Biochemist: The target is the bacterial reactive intermediate deaminase TdcF, and the starting binder is a nanobody. Residues are numbered straight along each chain as shown, not by an antibody scheme.

Target sequence: MKREVVRVEPISTWLERWKAPASVVTCAGNMVFVSGLPPFDPATGEIAAGASIERQSELVMEQLKLCLVTAGASLDSVMKCNVFCTSAKHFATFNAVYARYFPKDPPTRIFVCIPEWTGPFDVEIDCIAMV

Starting binder sequence: QVKLEESGGGLVQAGGSLRLSCAASGRTDGRLSMGWFRQTPGKERELVAAIGWRSGSTHYADSVKGRFTISRDNAKSTVYLQMNSLKPEDTAVYYCAAIFWHSPGAYWGPGTQVTVSS

In silico complex, binder last:
Amino acid sequence: MKREVVRVEPISTWLERWKAPASVVTCAGNMVFVSGLPPFDPATGEIAAGASIERQSELVMEQLKLCLVTAGASLDSVMKCNVFCTSAKHFATFNAVYARYFPKDPPTRIFVCIPEWTGPFDVEIDCIAMV
Amino acid sequence: QVKLEESGGGLVQAGGSLRLSCAASGRTDGRLSMGWFRQTPGKERELVAAIGWRSGSTHYADSVKGRFTISRDNAKSTVYLQMNSLKPEDTAVYYCAAIFWHSPGAYWGPGTQVTVSS
């Protein structure tokens, strides 16, 4: 099985400007891996630092969906999500947004709080999906 | 090589509709996800809509949800953007984009102008 990198615009361009050493999407066989990404503001391509938790959650979920669509997958084919945040107080707000994308038979998930991380943002999600 | 050609742009009054087409020619078999972007002078291209190669799943920018619909005809290797309830803010050059799984980057069409008059 050959590992392949899938470019997802405009996110791939924004990630390169941010200089993160990561691909947005990789695939092998029928498996799709979507990178955890900061919540980018679609109007500017900058990290949406200072945006509400609801807005950051919406941005990361929309980015996840775009990555899946571009890779030929869909939200229905997501097997696992890993969710990271800066505080447990964000759990209810994030879940309200998240549930809009997975209204039935949600994928397996871990949700964890990290005391510290690299960027000026509060929520990140990655996933594994199948095509 | 993939060649993309947009058509269907033009001048329309606010509240009107247009249907854009993007024909893909050349190597169009397999895993071709497609989308529409738009650009106004002095700004970066913004995503409008995308459609996946396998599932037909779609994605829309918030500014066009409920007004625009992306679709594809695989037999013709063509992607459409139905634009309803057009607003002057929708005025832009619209670009078709395509991504093959094995490609190092996206392929872009030359663009088509859409002008929405008030």

How does the starting design sit?

Structural biologist: First, a caution: every structure and every outcome we discuss is a computer prediction, not a measurement, and whether any of these designs really binds is unknown. In the model, the first and second binding loops (CDR1 and CDR2) lie along the target's helix residues Lys65 to Ala71 and the loop after it, Gly72 to Ser74. The binder's Ser33 hydrogen-bonds to the backbone of the target's Thr70, and its His59 reaches Glu62, Lys65 and Leu66. The third loop (CDR3) puts Trp101 and His102 near the target's strand residues Glu4 and Val6. At the framework edge, the binder's Glu44 pairs with the target's Arg17, Asp62 with Arg55, and Lys65 with Glu62.

Biochemist: The first variant joins S33D in CDR1 with G105A in CDR3. Ser33 holds Thr70, while Gly105 only grazes the target's Arg7. What happens?

Structural biologist: Together the changes are expected to hurt badly, and the best design so far stays the starting one. The model finds no reliable placement, so there are no new contacts to read. Asp33 brings a negative charge and more bulk where a small hydroxyl had fitted, which may be the problem, but the pair can't be separated.

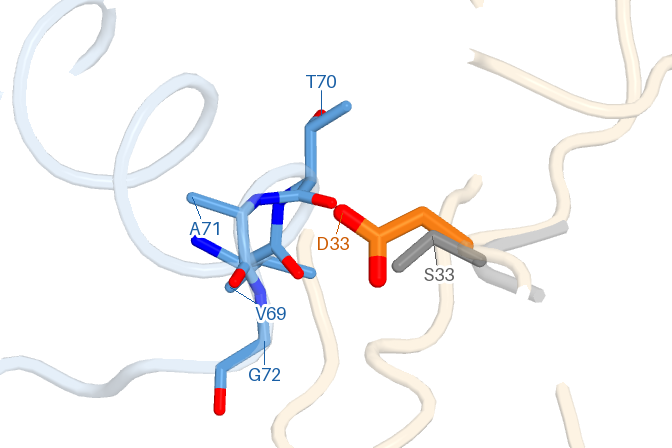
Close-up of S33D laid onto the earlier design's pose, with the old side chain in gray, the new one in orange and the target's Val69, Thr70, Ala71 and Gly72 in blue. These views use one predicted model apiece and draw its polar contacts as dashes; the text counts only contacts that most of the models share.

Biochemist: Now P104L alone. Pro104 is in CDR3 and makes only a glancing contact with the target's Arg7.

Structural biologist: Predicted affinity drops sharply, so Pro104 stays. Again no dependable pose emerges. So slight a contact doesn't explain so large a loss; the cause is unclear.

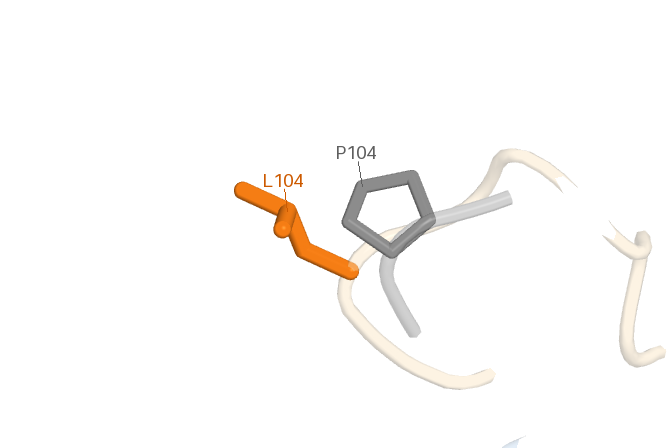
Close-up of P104L, with no target residue close enough to be drawn.

Biochemist: In CDR2, S57E swaps a short side chain for a long, acidic one. Ser57 lightly touches the target's Val69, Ala73 and Ser74.

Structural biologist: This variant is expected to be a stronger binder, and Glu57 is carried forward. It now packs properly against Val69 and Ser74. The likely reason is reach: the longer side chain covers more of the target than serine could.

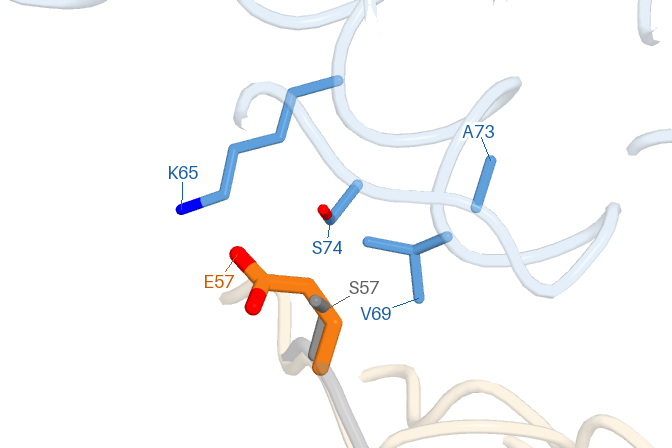
Close-up of S57E, with the target's Lys65, Val69, Ala73 and Ser74 drawn.

Biochemist: On that design, R54M changes another CDR2 residue. Arg54 packs on the target's Gly72 and on Val131, its last residue.

Structural biologist: Predicted affinity decreases, and Arg54 is kept. Met54 still packs on Val131 but loses Gly72. The smaller contact probably accounts for some of the loss.

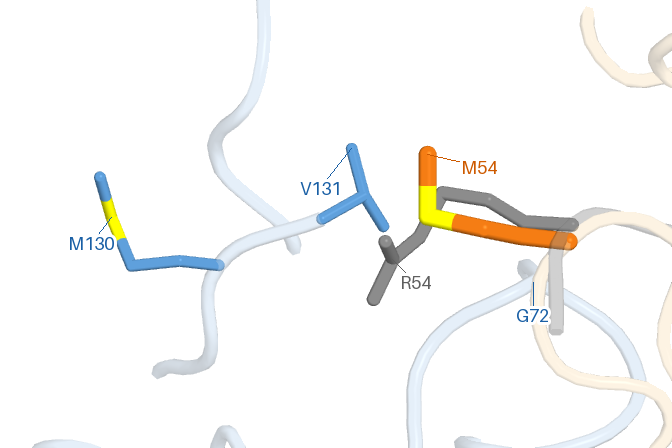
Close-up of R54M, with the target's Gly72, Met130 and Val131 drawn.

Biochemist: I99W puts a large aromatic residue in CDR3, where Ile99 packs on the target's Thr70.

Structural biologist: It is expected to be a much weaker binder, so Ile99 remains. Trp99 still packs on Thr70, so the contact itself survives. Tryptophan may simply be too big for the space isoleucine fills.

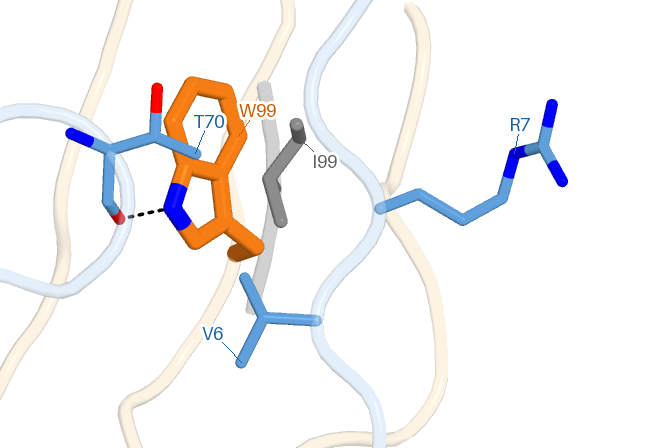
Close-up of I99W, with the target's Val6, Arg7 and Thr70 drawn.

Biochemist: Two loops change together in S33L with G52W. Ser33 still holds Thr70 through its hydrogen bond, and Gly52, in CDR2, just brushes the target's Val69.

Structural biologist: The pair is expected to hurt severely, and neither change is kept. The model can't place the binder with confidence. Leucine can't make serine's side-chain hydrogen bond, which may contribute, but Trp52 could equally be to blame.

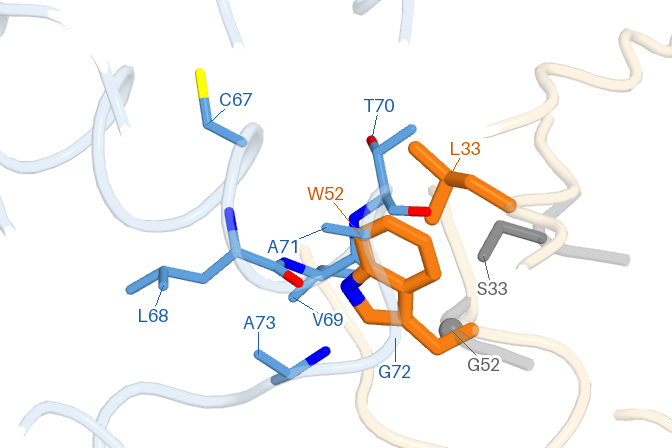
Close-up of S33L and G52W laid onto the earlier design's pose, with the target's Cys67, Leu68, Val69, Thr70, Ala71, Gly72 and Ala73 drawn.

Biochemist: Next, G52L with E57S, both in CDR2. Gly52 brushes Val69; Glu57 packs on Val69 and Ser74.

Structural biologist: Predicted affinity falls steeply, and the best design so far keeps Gly52 and Glu57. No trustworthy pose is left to inspect. The variant adds bulk at 52 and gives up the longer side chain at 57, so either change, or both, could be responsible.

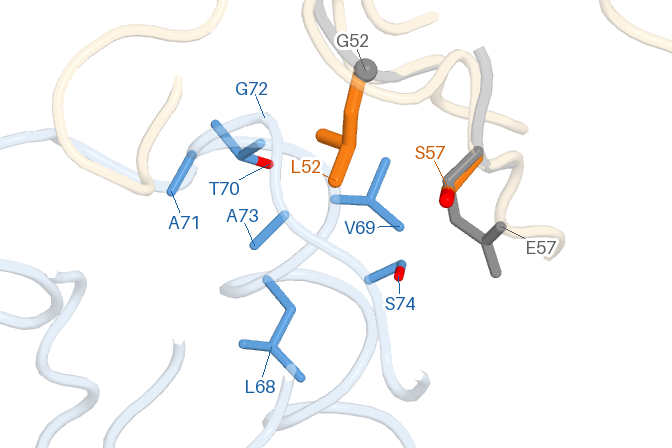
Close-up of G52L and E57S laid onto the earlier design's pose, with the target's Leu68, Val69, Thr70, Ala71, Gly72, Ala73 and Ser74 drawn.

Biochemist: W101K exchanges a big aromatic residue in CDR3 for a flexible, positively charged one. Trp101 packs on the target's Glu4 and Cys27.

Structural biologist: The change is expected to help greatly, and Lys101 joins the best design so far. Yet its listed contact shrinks to a light touch on Glu4, so packing doesn't explain the gain. A positive charge near an acidic residue may suit this spot better, though the model shows no salt bridge here.

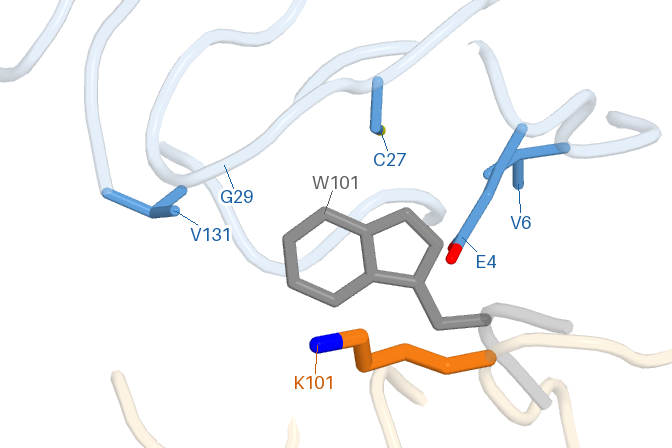
Close-up of W101K, with the target's Glu4, Val6, Cys27, Gly29 and Val131 drawn.

Biochemist: With Lys101 in place, consider L32Y in CDR1. Leu32 packs on the target's Val6 and Ala71.

Structural biologist: This one is expected to be a weaker binder, and Leu32 stays. Tyr32 keeps both contacts, and the backbone of the binder's His102 even gains a hydrogen bond to Glu4. An aromatic ring may fit less comfortably here than leucine's compact side chain.

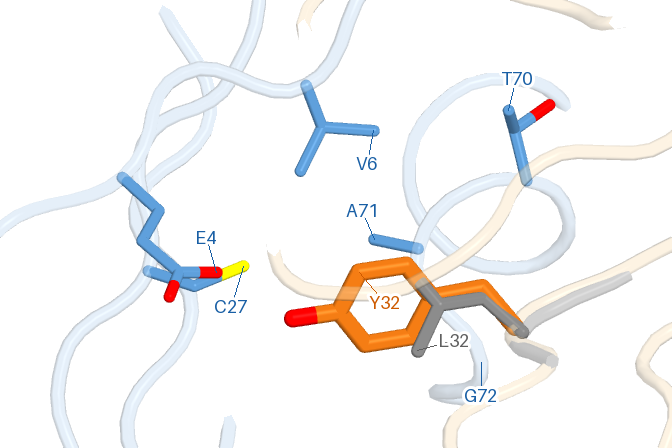
Close-up of L32Y, with the target's Glu4, Val6, Cys27, Thr70, Ala71 and Gly72 drawn.

Biochemist: I51M is a swap of one greasy residue for another in CDR2. Ile51 has only a faint contact with Val69.

Structural biologist: Predicted affinity falls a long way, and Ile51 is retained. Met51 touches Val69 just as faintly. Elsewhere the binder's Trp53 and Arg54 gain packing on Gly72, Arg54 also on Val131, while Leu32 loses Ala71. That mixed picture doesn't explain the size of the loss.

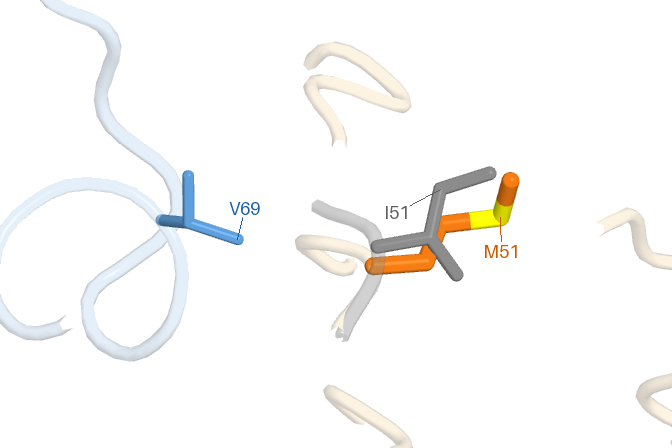
Close-up of I51M, with the target's Val69 drawn.

Biochemist: H59N is also in CDR2. In the current best design, His59 packs on the target's Leu66.

Structural biologist: The change is expected to hurt a great deal, so His59 stays. The model no longer gives a pose worth reading. Asparagine is smaller and lacks the ring, so it probably covers Leu66 less well.

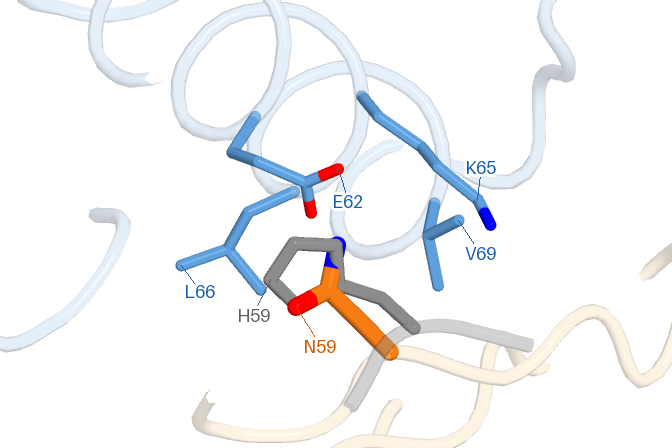
Close-up of H59N, with the target's Glu62, Lys65, Leu66 and Val69 drawn.

Biochemist: Back to position 104 with P104G. Pro104 still only grazes Arg7.

Structural biologist: Predicted affinity is essentially unchanged, and the best design so far keeps its proline. Gly104 grazes Arg7 in the same way, while His59 adds packing on Val69. Proline seems not to be essential here, which fits its marginal contact.

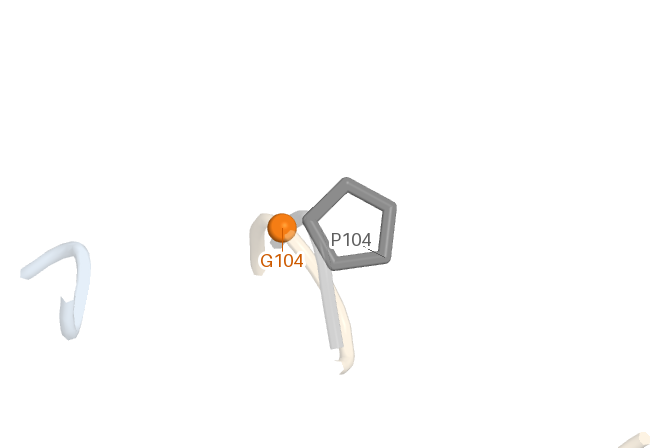
Close-up of P104G, with no target residue close enough to be drawn.

Biochemist: G52V tests position 52 by itself. Gly52 brushes Val69.

Structural biologist: It is expected to be a far weaker binder, and Gly52 is kept. Oddly, Val52 packs on Val69 and Gly72, and the binder's Glu44 gains a hydrogen bond to the target's Trp14. More contact doesn't mean a better fit; valine's greasy bulk may be poorly placed here.

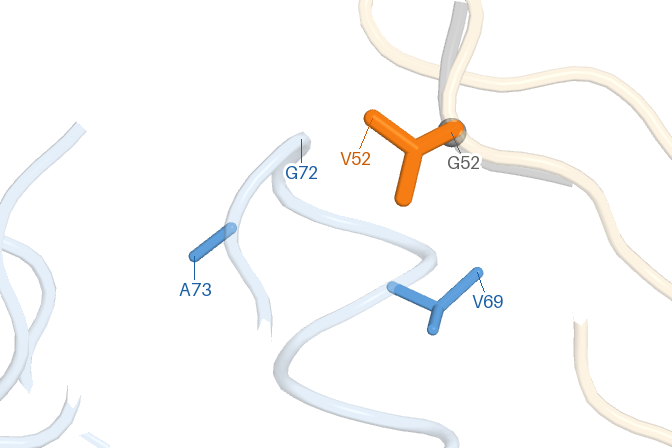
Close-up of G52V, with the target's Val69, Gly72 and Ala73 drawn.

Biochemist: L32F comes with K101W, which restores the original tryptophan. Leu32 packs on Val6 and Ala71; Lys101 lightly touches Glu4.

Structural biologist: Predicted affinity decreases heavily, and both changes are dropped. Phe32 has no steady contact, while Trp101 packs on Cys27. Ser33 now bonds to the backbone of Val69, Trp53 and Arg54 pack on Gly72, and the binder's Thr58 loses its backbone hydrogen bond to the target's Lys65. Losing Leu32's packing probably matters, but the shares can't be divided.

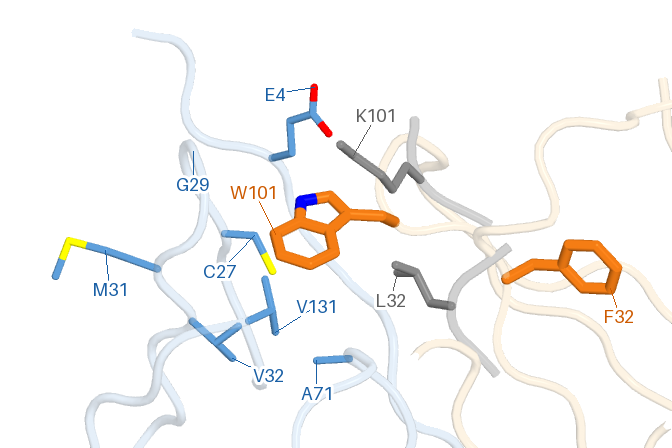
Close-up of L32F and K101W, with the target's Glu4, Cys27, Gly29, Met31, Val32, Ala71 and Val131 drawn.

Biochemist: S33I is paired with H102N. Ser33 bonds to Thr70's backbone, and His102, in CDR3, packs on and hydrogen-bonds to Glu4.

Structural biologist: The double change is expected to hurt very much; Ser33 and His102 stay. Ile33 packs on Val69 and Thr70, but the hydrogen bond is gone, and Asn102 scarcely meets Glu4. Lys101 gains a salt bridge with Glu4 and Phe37 packs on the target's Pro10, while Leu32 loses Ala71 and Ile99 loses Thr70. The two lost hydrogen bonds are a plausible cause, without showing which matters more.

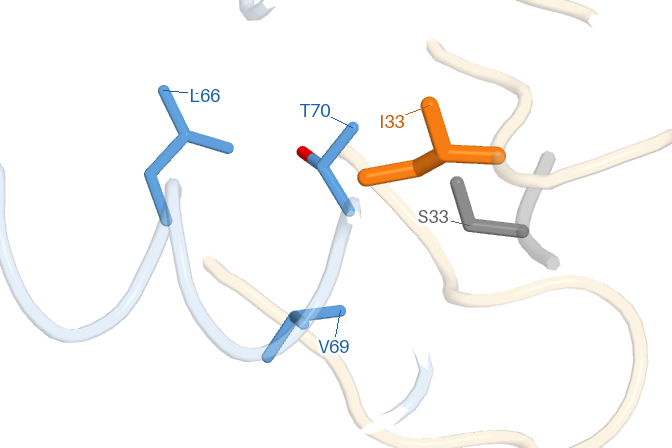
Close-up of S33I, with the target's Leu66, Val69 and Thr70 drawn.

Biochemist: T58I replaces a polar CDR2 residue with a greasy one. Thr58 uses its backbone to hydrogen-bond to Lys65 of the target.

Structural biologist: Predicted affinity falls, and Thr58 is kept. Ile58 makes the same backbone bond, as a side-chain swap can allow. The contacts therefore don't explain the loss.

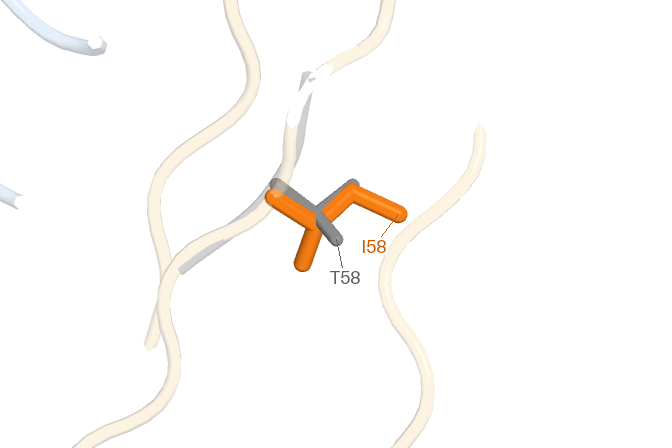
Close-up of T58I, with no target residue close enough to be drawn.

Biochemist: G52S is combined with A106P. Gly52 brushes Val69, and Ala106, in CDR3, has no steady contact with the target.

Structural biologist: Predicted affinity increases, and both changes are carried forward. Ser52 packs on Val69 and Gly72, and its side chain hydrogen-bonds to the backbone of Gly72 and Ala73. Pro106 barely reaches the target's Glu9. Glu57 also gains packing on Lys65 and Leu75 and a hydrogen bond to Leu75's backbone. Serine's small, polar side chain probably suits the loop, but the pair was never split.

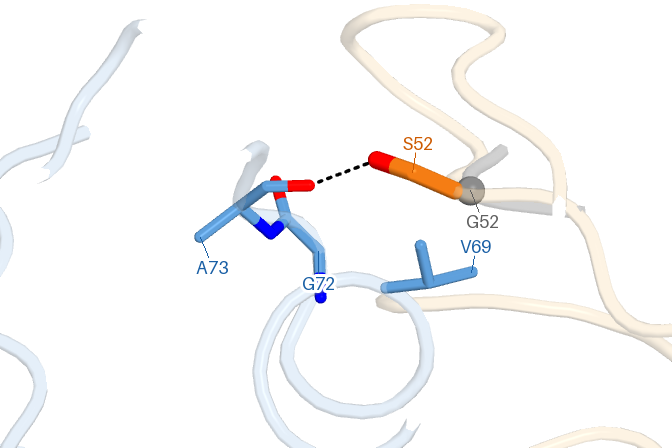
Close-up of G52S, with the target's Val69, Gly72 and Ala73 drawn.

Biochemist: Which design ends up best?

Structural biologist: That last one, carrying S57E, W101K, G52S and A106P. It is expected to be a far stronger binder than the starting design.

Final binder sequence: QVKLEESGGGLVQAGGSLRLSCAASGRTDGRLSMGWFRQTPGKERELVAAISWRSGETHYADSVKGRFTISRDNAKSTVYLQMNSLKPEDTAVYYCAAIFKHSPGPYWGPGTQVTVSS

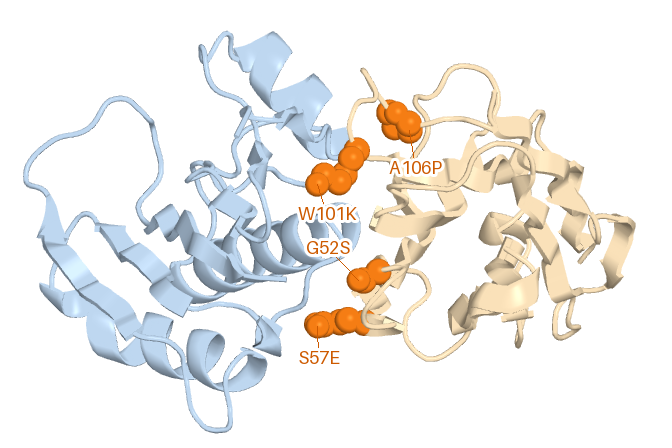
The whole final complex, with the target in pale blue, the binder in pale orange and the side chains that differ from the start shown as orange spheres.

Biochemist: So what does this target want from a binder?

Structural biologist: The predictions favor close-fitting side chains along the helix and the loop after it. Position 52 wants something small: valine alone hurts, and serine looks good, though it arrived with Pro106. Position 57 favors a long, acidic side chain. Ser33 looks valuable for its hydrogen bond to Thr70, although each replacement came with another change. Leu32 and Ile99 favor compact, greasy side chains over the aromatic ones tried, and His59 should keep its ring over Leu66.

Near Glu4, the predictions favor lysine at 101 over tryptophan, and His102 is worth keeping, though its replacement was tested only alongside S33I. Ile51 and Thr58 are best left alone, for reasons the contacts don't reveal. Position 104 accepts glycine but not leucine. Arg54 beat methionine, but that was before Lys101 arrived, and it has no steady contact in the final model. The framework charges, Glu44 with Arg17, Asp62 with Arg55 and Lys65 with Glu62, persist in the final model and seem sensible to keep, but none was tested. Above all, avoid adding bulk just to gain contact: at position 52, valine touched more of the target and was still predicted to bind far more weakly.